# Designing a minibinder against bacteriohemerythrin

The target, bacteriohemerythrin from Dongshaea marina: MHRLIQWDQASMGLDIELIDHQHQRLVEIINQLSELTEPENNDPVEFGIILGYIADYAYYHFQTEELYFDKYDYPDKEAHKAEHKYYIDKCKELISAYNKSNEDQQLAISLLTFLSDWLTHHICGSDRQFAPWLREHGLR

The starting binder, 81 residues long: DALSDAERRETRVIAEALYAALRRGVLSDGDWSDAYRLIHRRLFGEPLPPDEPLRPGPFFAQRSFYPLLAEFVRRELARLQ

This is the structural model for those sequences.
């Protein structure tokens, strides 16, 4: 089994239970998508369905984070929300292209690469910046 | 098979109702919740946790996904025989 992202609590854990759960779920889904791009496991139907599922799951995850930003008045919330909007807009573009391409393999790999790179940047970068603020305000 | 007999029967009832709705081309919020339950079960081999319900989002609940979702559900029904 190919694991594109290996969960590492030290580098990825924020010690915010709900957010860490959602992040681990996203990692698990990306790894299953990665398995489906292997020649012996290629399944465009399953890939397309799971792609739609993870895109919606990420959207709900953003809603969770933005709710916390508003509740605790995170100072950089507008910049972080803009990152979320960029992801949403890019996903709309890539998923539309993938569906129109009759599930092209190169587009599948490009989508997976985008999702993996974005999630890694999200968890290890942007989210680590807000975690101390939320924890200081009582979120665990 | 990771599913109990009761879980298989429940999953089949959900899949049959969802497939019928897809053939009509009209899906309710409940139908989309059922779709997420099927996908979660397929991904993780376990029921969707009660405290983690997904709602229709901006990507999956689009008519462009209906043919793909219908094929996915048809395949799940075959697996649940």
């Amino acid at each position: 089994m190919h694991r594109l992202i290996q969960w590492d609590q030290a580098s990825m854990g924020l010690d915010i239970e709900l957010i860490d759960h959602q992040h681990q779920r996203l990692v698990e889904i990306i790894n299953q998508l990665s398995e489906l791009t292997e020649p012996e496991n290629n399944d465009p139907v399953e890939f397309g369905i799971i792609l739609g599922y993870i895109a919606d799951y990420a959207y709900y995850h953003f809603q969770t984070e933005e709710l916390y930003f508003d509740k605790y008045d995170y100072p950089d919330k507008e910049a972080h929300k803009a990152e979320h909007k960029y992801y949403i807009d890019k996903c709309k573009e890539l998923i539309s292209a993938y569906n129109k391409s009759n599930e092209d393999q190169q587009l599948a790999i490009s989508l997976l690469t985008f999702l993996s790179d974005w999630l890694t940047h999200h968890i290890c970068g942007s989210d680590r910046q807000f975690a101390p603020w939320l924890r200081e305000h009582g979120l665990r | 098979d990771a599913l109990s007999d009761a879980e298989r029967r429940e999953t089949r009832v959900i899949a049959e109702a969802l497939y019928a709705a897809l053939r009509r081309g009209v899906l309710s919020d409940g139908d989309w919740s059922d779709a997420y339950r099927l996908i979660h079960r397929r991904l993780f081999g376990e029921p969707l946790p009660p405290d983690e319900p997904l709602r229709p989002g901006p990507f999956f609940a689009q008519r462009s996904f209906y043919p793909l979702l219908a094929e996915f559900v048809r395949r799940e029904l075959a697996r649940l025989q």

The site is a largely helical surface. Target V45, I49, I50 and Y53 offer nonpolar contact, the small G48 and G52 leave room for approaching side chains, and R25, D43, E46 and D56 supply charge. The binder meets it with its second and third helices and the loop between them.

Every structure and binding outcome here is a computer prediction, not a measurement. Each trial makes substitutions in the template, the best binder so far, and they are carried forward only if the variant improves on it.

## Trial 1

Where do L to N at position 43 and E to S at position 71 leave the binder relative to the template?

Prediction: Far below it. In the second helix, L43 rests against target Q32, I50 and Y53, whereas asparagine keeps only Q32. Position 71 touches target V45 either way, so lost hydrophobic contact at 43 is the likelier cause.

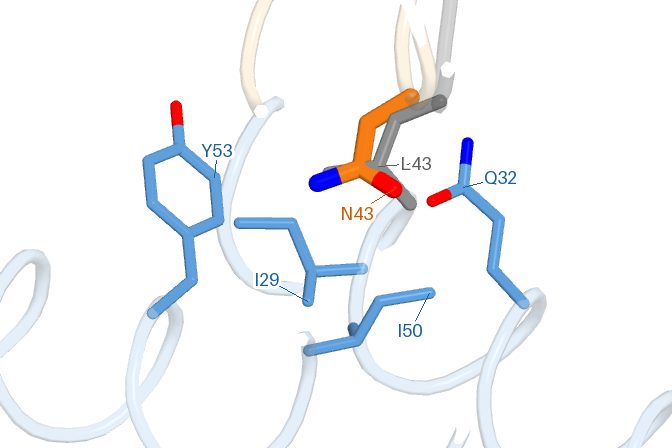
L to N at position 43 beside target Q32, I50 and Y53, with the old side chain gray, the new one orange and target residues blue. The close-ups each come from a single predicted structure, whose polar contacts are dashed; the discussion ignores those that don't recur across predictions.

## Trial 2

How does a variant with L to E at position 54, F to Y at 59 and R to I at 75 compare with the template in affinity?

Prediction: It falls short. In the loop, glutamate abandons the contacts of L54 with target Y53, Y57 and Y60. Y59 hydrogen-bonds to the backbone of target I88 but loses C91 and I95. Isoleucine, being uncharged, cannot keep the salt bridge to target D43. Any of these could contribute.

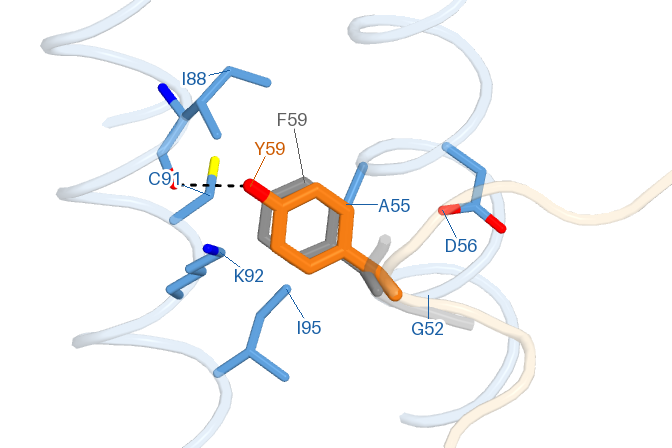
F to Y at position 59, with target I88, C91, K92 and I95.

## Trial 3

With R to H at position 42, F to D at 44 and F to M at 65, does the binder hold the target less well than the template?

Prediction: Yes, much less well. H42 loses the salt bridge to target E46, and D44 leaves the patch of target R25, E28 and I29 that phenylalanine covers. M65 trades target G52 and I95 for I49. The whole binder shifts, making blame hard to assign.

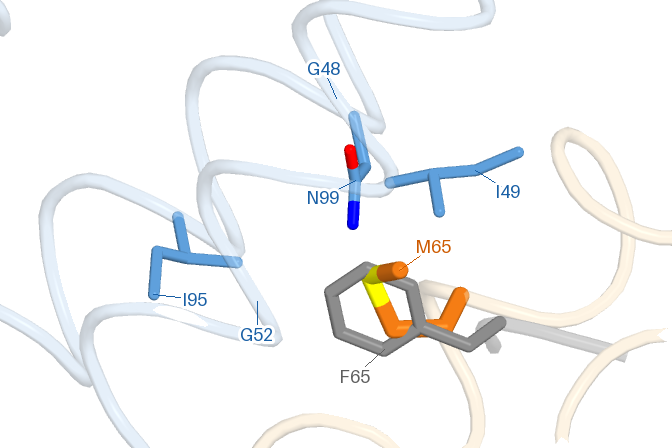
F to M at position 65, with target I49, G52 and I95.

## Trial 4

How does the binder engage the target with L to E at position 54, F to R at 59 and E to W at 71?

Prediction: Far more weakly than the template. E54 again leaves the target tyrosines. F59 lies among target A55, I88, C91, K92 and I95, but arginine touches only target Y59, perhaps because its charge suits that mostly nonpolar hollow poorly. W71 still contacts just target V45.

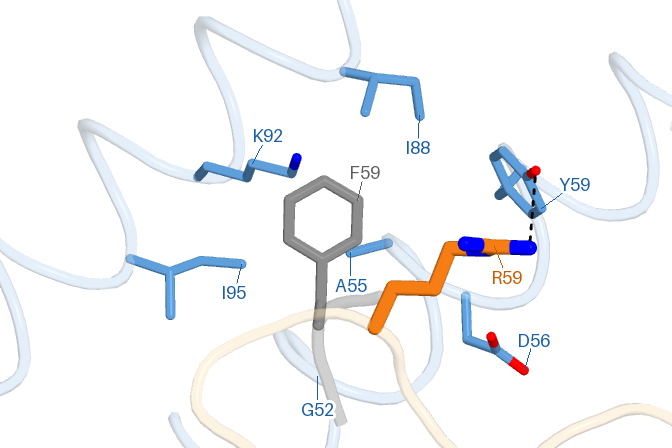
F to R at position 59, with target A55, Y59, I88, K92 and I95.

## Trial 5

Would L to M at position 54 and Q to N at 62 raise or lower binding relative to the template?

Prediction: Raise it, most likely. M54 keeps target Y53, Y57 and Y60 and adds D56, plausibly because a flexible, unbranched chain settles well among the rings. Loop position 62 has no lasting target contact before or after, though an indirect effect is possible. Both substitutions enter the template.

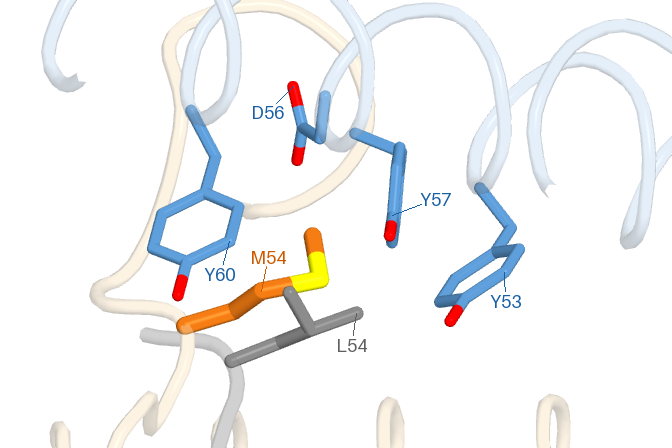
L to M at position 54, with target Y53, D56, Y57 and Y60.

## Trial 6

Are L to Y at position 43 and F to N at 60 together beneficial, detrimental or neutral?

Prediction: Detrimental. The bulkier Y43 keeps target I50 and reaches E46, but gives up Y53 and the backbone hydrogen bond to Q32. In the loop, N60 hydrogen-bonds to target D56 while leaving I49 and G52, which the phenyl ring covers. Both changes may weaken the nonpolar center.

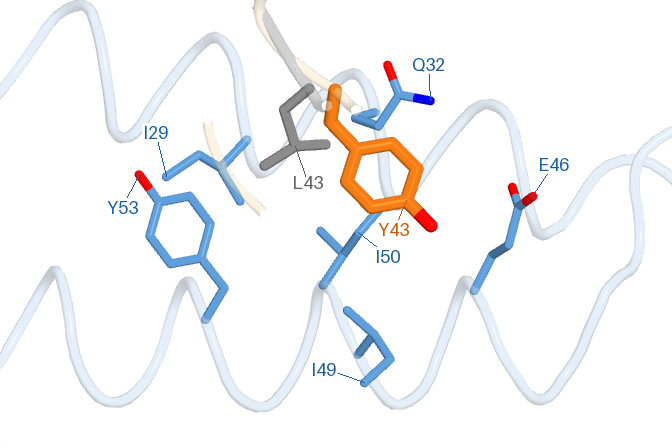
L to Y at position 43, with target Q32, E46, I50 and Y53.

## Trial 7

Where does the variant with F to Y at position 65 and F to M at 72 land against the template?

Prediction: Below it. Both sit in the third helix. F65 lies against target G52 and I95, while tyrosine only grazes G48, I95 and N99, suggesting that its hydroxyl is awkward to accommodate. M72 retains target I49, but binder L69 loses its contact there.

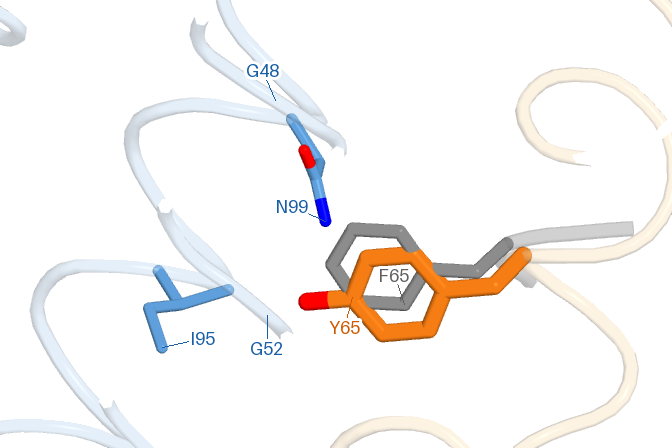
F to Y at position 65, with target G48, G52, I95 and N99.

## Trial 8

How does affinity compare with the template's after L to H at position 43, F to Q at 44 and E to L at 71?

Prediction: It falls far short. H43 gains a hydrogen bond to target E46 but loses Y53. Q44 merely brushes target E28 and Q32, where phenylalanine covers R25, E28 and I29. L71 keeps target V45. The new polar bond seems a poor exchange for hydrophobic packing.

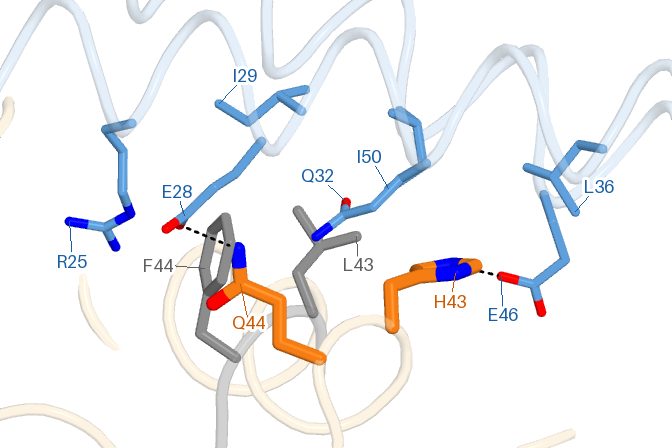
L to H at position 43 and F to Q at 44, with target R25, E28, I29, Q32, E46 and I50.

## Trial 9

Do M to F at position 54 and L to V at 69 make the design bind less well than the template?

Prediction: Yes, less well. F54 touches the same target residues as methionine, so its contacts reveal little. In the third helix, the shorter V69 hardly reaches target I49, which leucine contacts firmly. That gap may account for the decline.

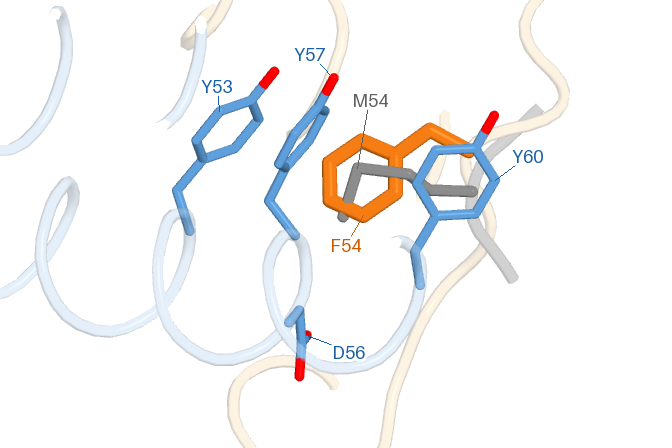
M to F at position 54, with target Y53, D56, Y57 and Y60.

## Trial 10

How does a variant carrying F to L at position 44, L to F at 48 and F to W at 60 bind?

Prediction: More weakly than the template. Loop position 48 goes from skimming target Y53 to lying against Y57 and Y60. W60 adds target Y53 and a hydrogen bond to the G52 backbone, but drops the backbone bond to D56. L44 scarcely reaches target R25, and losing the ring there may outweigh the gains.

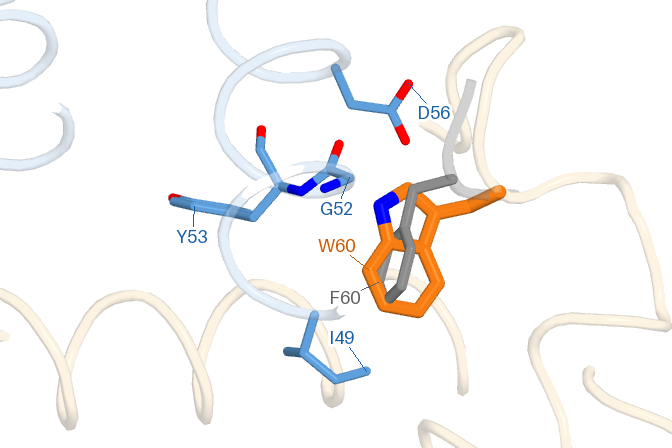
F to W at position 60, with target I49, G52, Y53 and D56.

## Trial 11

Would F to M at position 44, P to T at 53 and L to F at 68 raise or lower binding?

Prediction: Lower it sharply, most likely. M44 preserves the contacts of phenylalanine, and loop position 53 only grazes target Y60 either way. In the third helix, F68 keeps target V45 and G48 but exchanges I49 for E103. The ring may fit poorly, though the contacts hardly explain so large a drop.

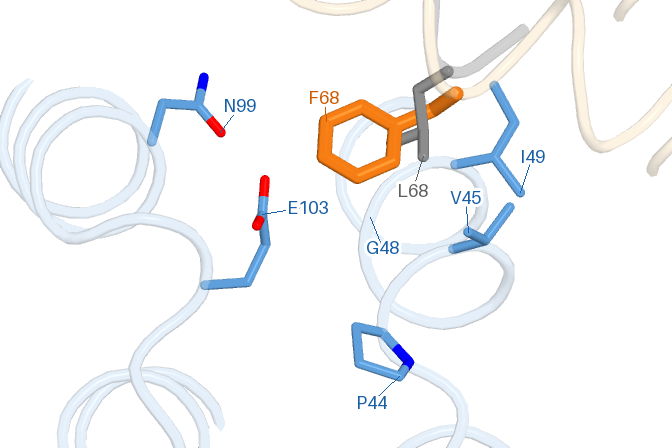
L to F at position 68, with target V45, G48, I49 and E103.

## Trial 12

Which label fits L to M at position 43, P to M at 49 and F to L at 72: beneficial, detrimental or neutral?

Prediction: Detrimental. M43 keeps leucine's partners and also packs against target I29, L72 still meets target I49, and position 49 stays off the target. Binder R79 loses a salt bridge to target E46, but the cause is unclear. Removing a proline might loosen the loop.

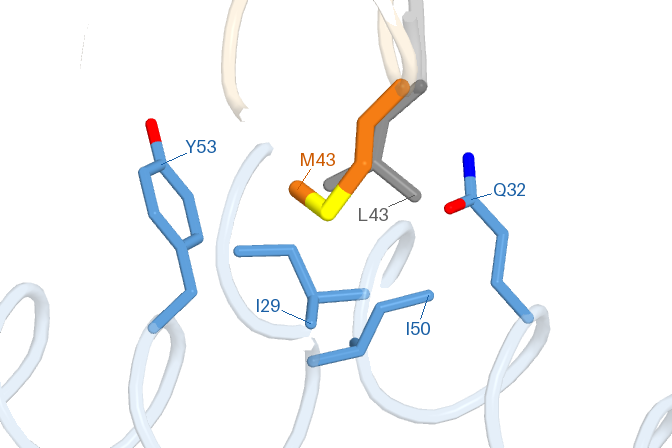
L to M at position 43, with target I29, Q32, I50 and Y53.

## Trial 13

Where do L to V at position 68 and F to I at 72 place the binder relative to the template?

Prediction: Below it. The shorter V68 loses target G48, while I72 adds target V45 and E46 to I49. Both new side chains branch close to the backbone, which helices tend to disfavor, so the cost may lie partly within the binder.

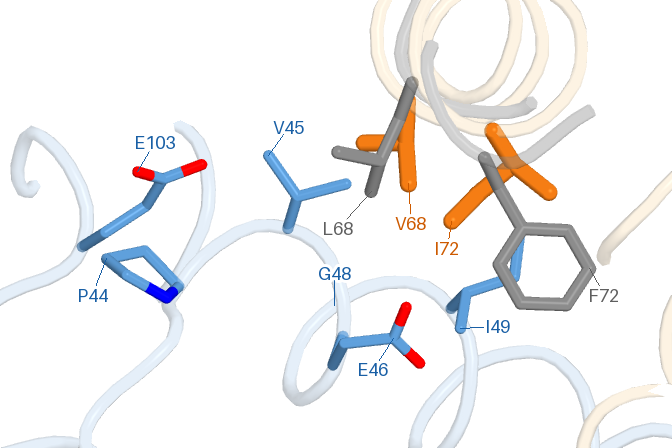
L to V at position 68 and F to I at 72, with target V45, E46, G48 and I49.

## Trial 14

How does the variant with Y to F at position 36 and F to Y at 60 compare in affinity?

Prediction: It trails the template. Without its hydroxyl, position 36 in the second helix keeps target Y53 but cannot hydrogen-bond to D56. Y60 gains target Y53 and swaps packing on I49 for a bond to its backbone. The lost bond to D56 is a plausible cost.

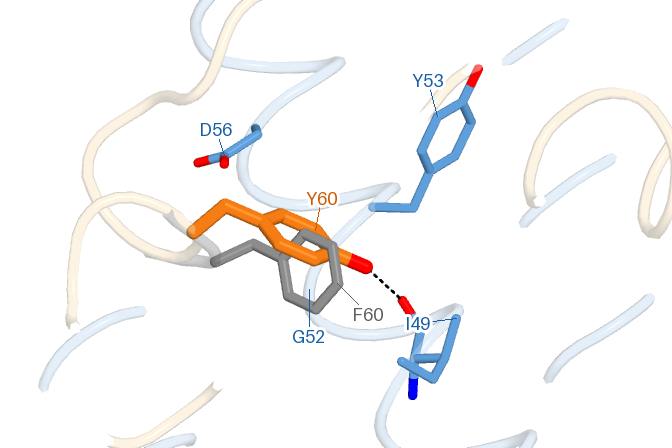
F to Y at position 60, with target I49, G52, Y53 and D56.

## Trial 15

Do E to H at position 46, F to K at 60 and R to Y at 75 weaken binding?

Prediction: Yes, they do. Two salt bridges disappear, from binder E46 to target R25 and from binder R75 to target D43. K60 retains only the backbone hydrogen bond to target D56, losing the ring's packing and forming no salt bridge in return. All three may contribute.

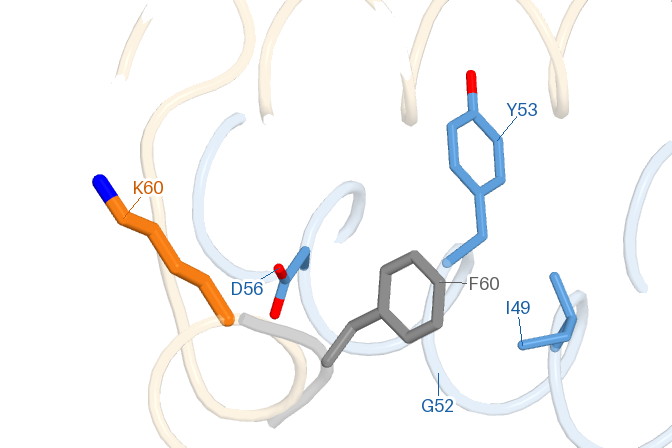
F to K at position 60, with target I49, G52 and D56.

## Trial 16

How does the design bind with H to D at position 40 and M to F at 54?

Prediction: More weakly than the template. In the second helix, D40 keeps a hydrogen bond to target Y53 and adds a salt bridge to R25. F54, however, now has no stable target contact. Together with trial 9, this hints that a rigid ring suits the position less than methionine does.

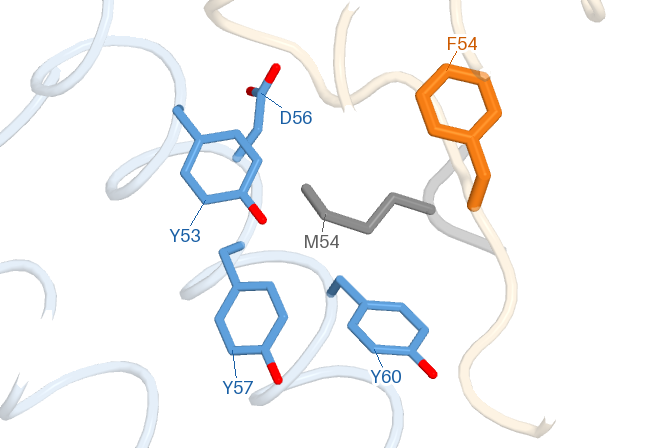
M to F at position 54, with target Y53, Y57 and Y60.

## Trial 17

Would H to S at position 40, R to P at 63 and F to H at 65 raise or lower binding?

Prediction: Raise it, most likely. S40 gives up the hydrogen bond to target Y53. H65 exchanges packing on target G52 and I95 for a hydrogen bond to N99. Position 63 stays off the target, but proline may steady the start of the third helix. The loop also resettles: binder F59 leaves target A55 and I88, while binder G57 and P58 engage D56. No single substitution can be credited, and all three enter the template.

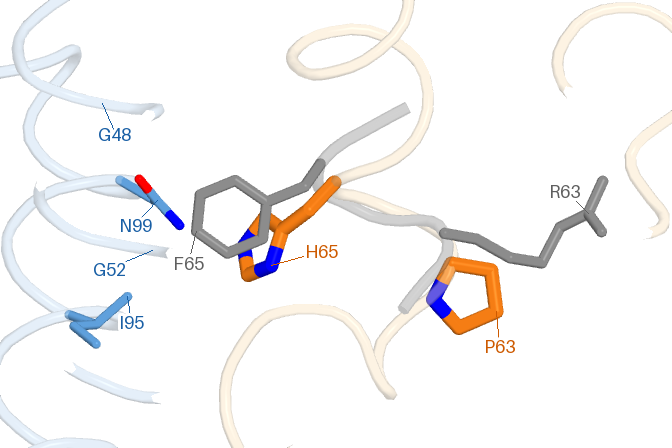
F to H at position 65 and R to P at 63, with target G52, I95 and N99.

## Trial 18

Are S to H at position 40 and F to W at 72 beneficial, detrimental or neutral?

Prediction: Roughly neutral. H40 restores the hydrogen bond to target Y53. W72 keeps target I49, adds V45 and hydrogen-bonds to E46. Binder E76 moves near target E46, and their repulsion might offset the gains. The template stays unchanged.

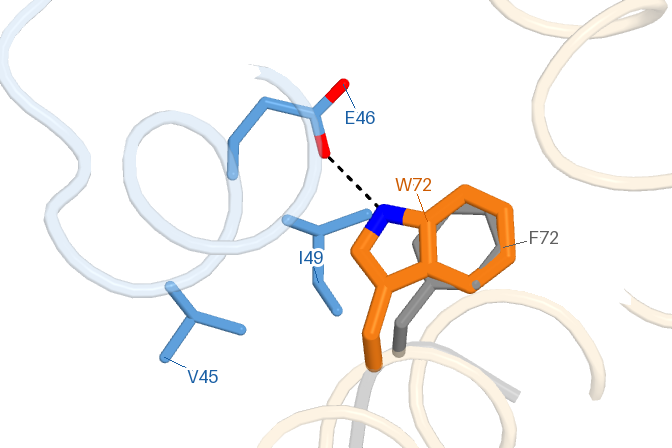
F to W at position 72, with target V45, E46 and I49.

## What the predictions favor

The best design comes from trial 17. It carries S40, M54, N62, P63 and H65, and is predicted to bind better than the starting binder, with a confidently modelled interface.

Its sequence: DALSDAERRETRVIAEALYAALRRGVLSDGDWSDAYRLISRRLFGEPLPPDEPMRPGPFFANPSHYPLLAEFVRRELARLQ

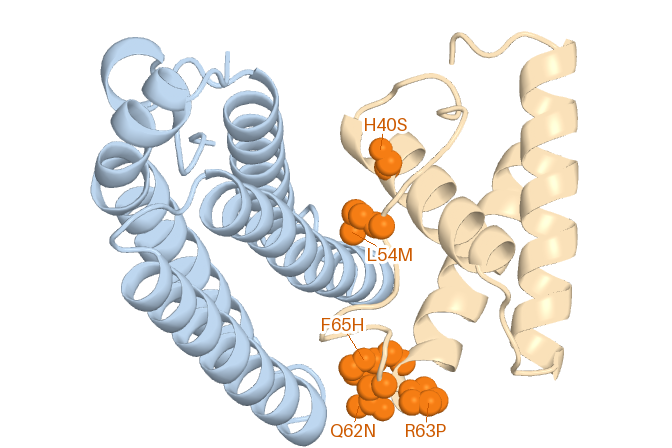
The final complex, with the target pale blue, the binder pale orange and side chains that differ from the start as orange spheres.

Because substitutions come in groups, the preferences at each position are inferences. The predictions favor a hydrophobic center, with binder I39, L43, L68 and F72 covering target I49 and its neighbors, and F44 lying over target R25, E28 and I29. In the loop, they favor flexible M54 among the target tyrosines and phenylalanines at 59 and 60 near target G52.

Around that center, the favored design has specific polar pairs. Binder Y36 and the loop backbone hydrogen-bond to target D56, and binder H65 to target N99. Binder R42, E46 and R75 form salt bridges with target E46, R25 and D43, respectively.

The predictions argue against polar or charged replacements at binder positions 43, 44, 54, 59 and 60, shorter side chains at 68 and 69, a ring at 54 or 68, and removal of those salt bridges. Extra contacts alone are no assurance of tighter predicted binding, especially when they come at the expense of existing packing.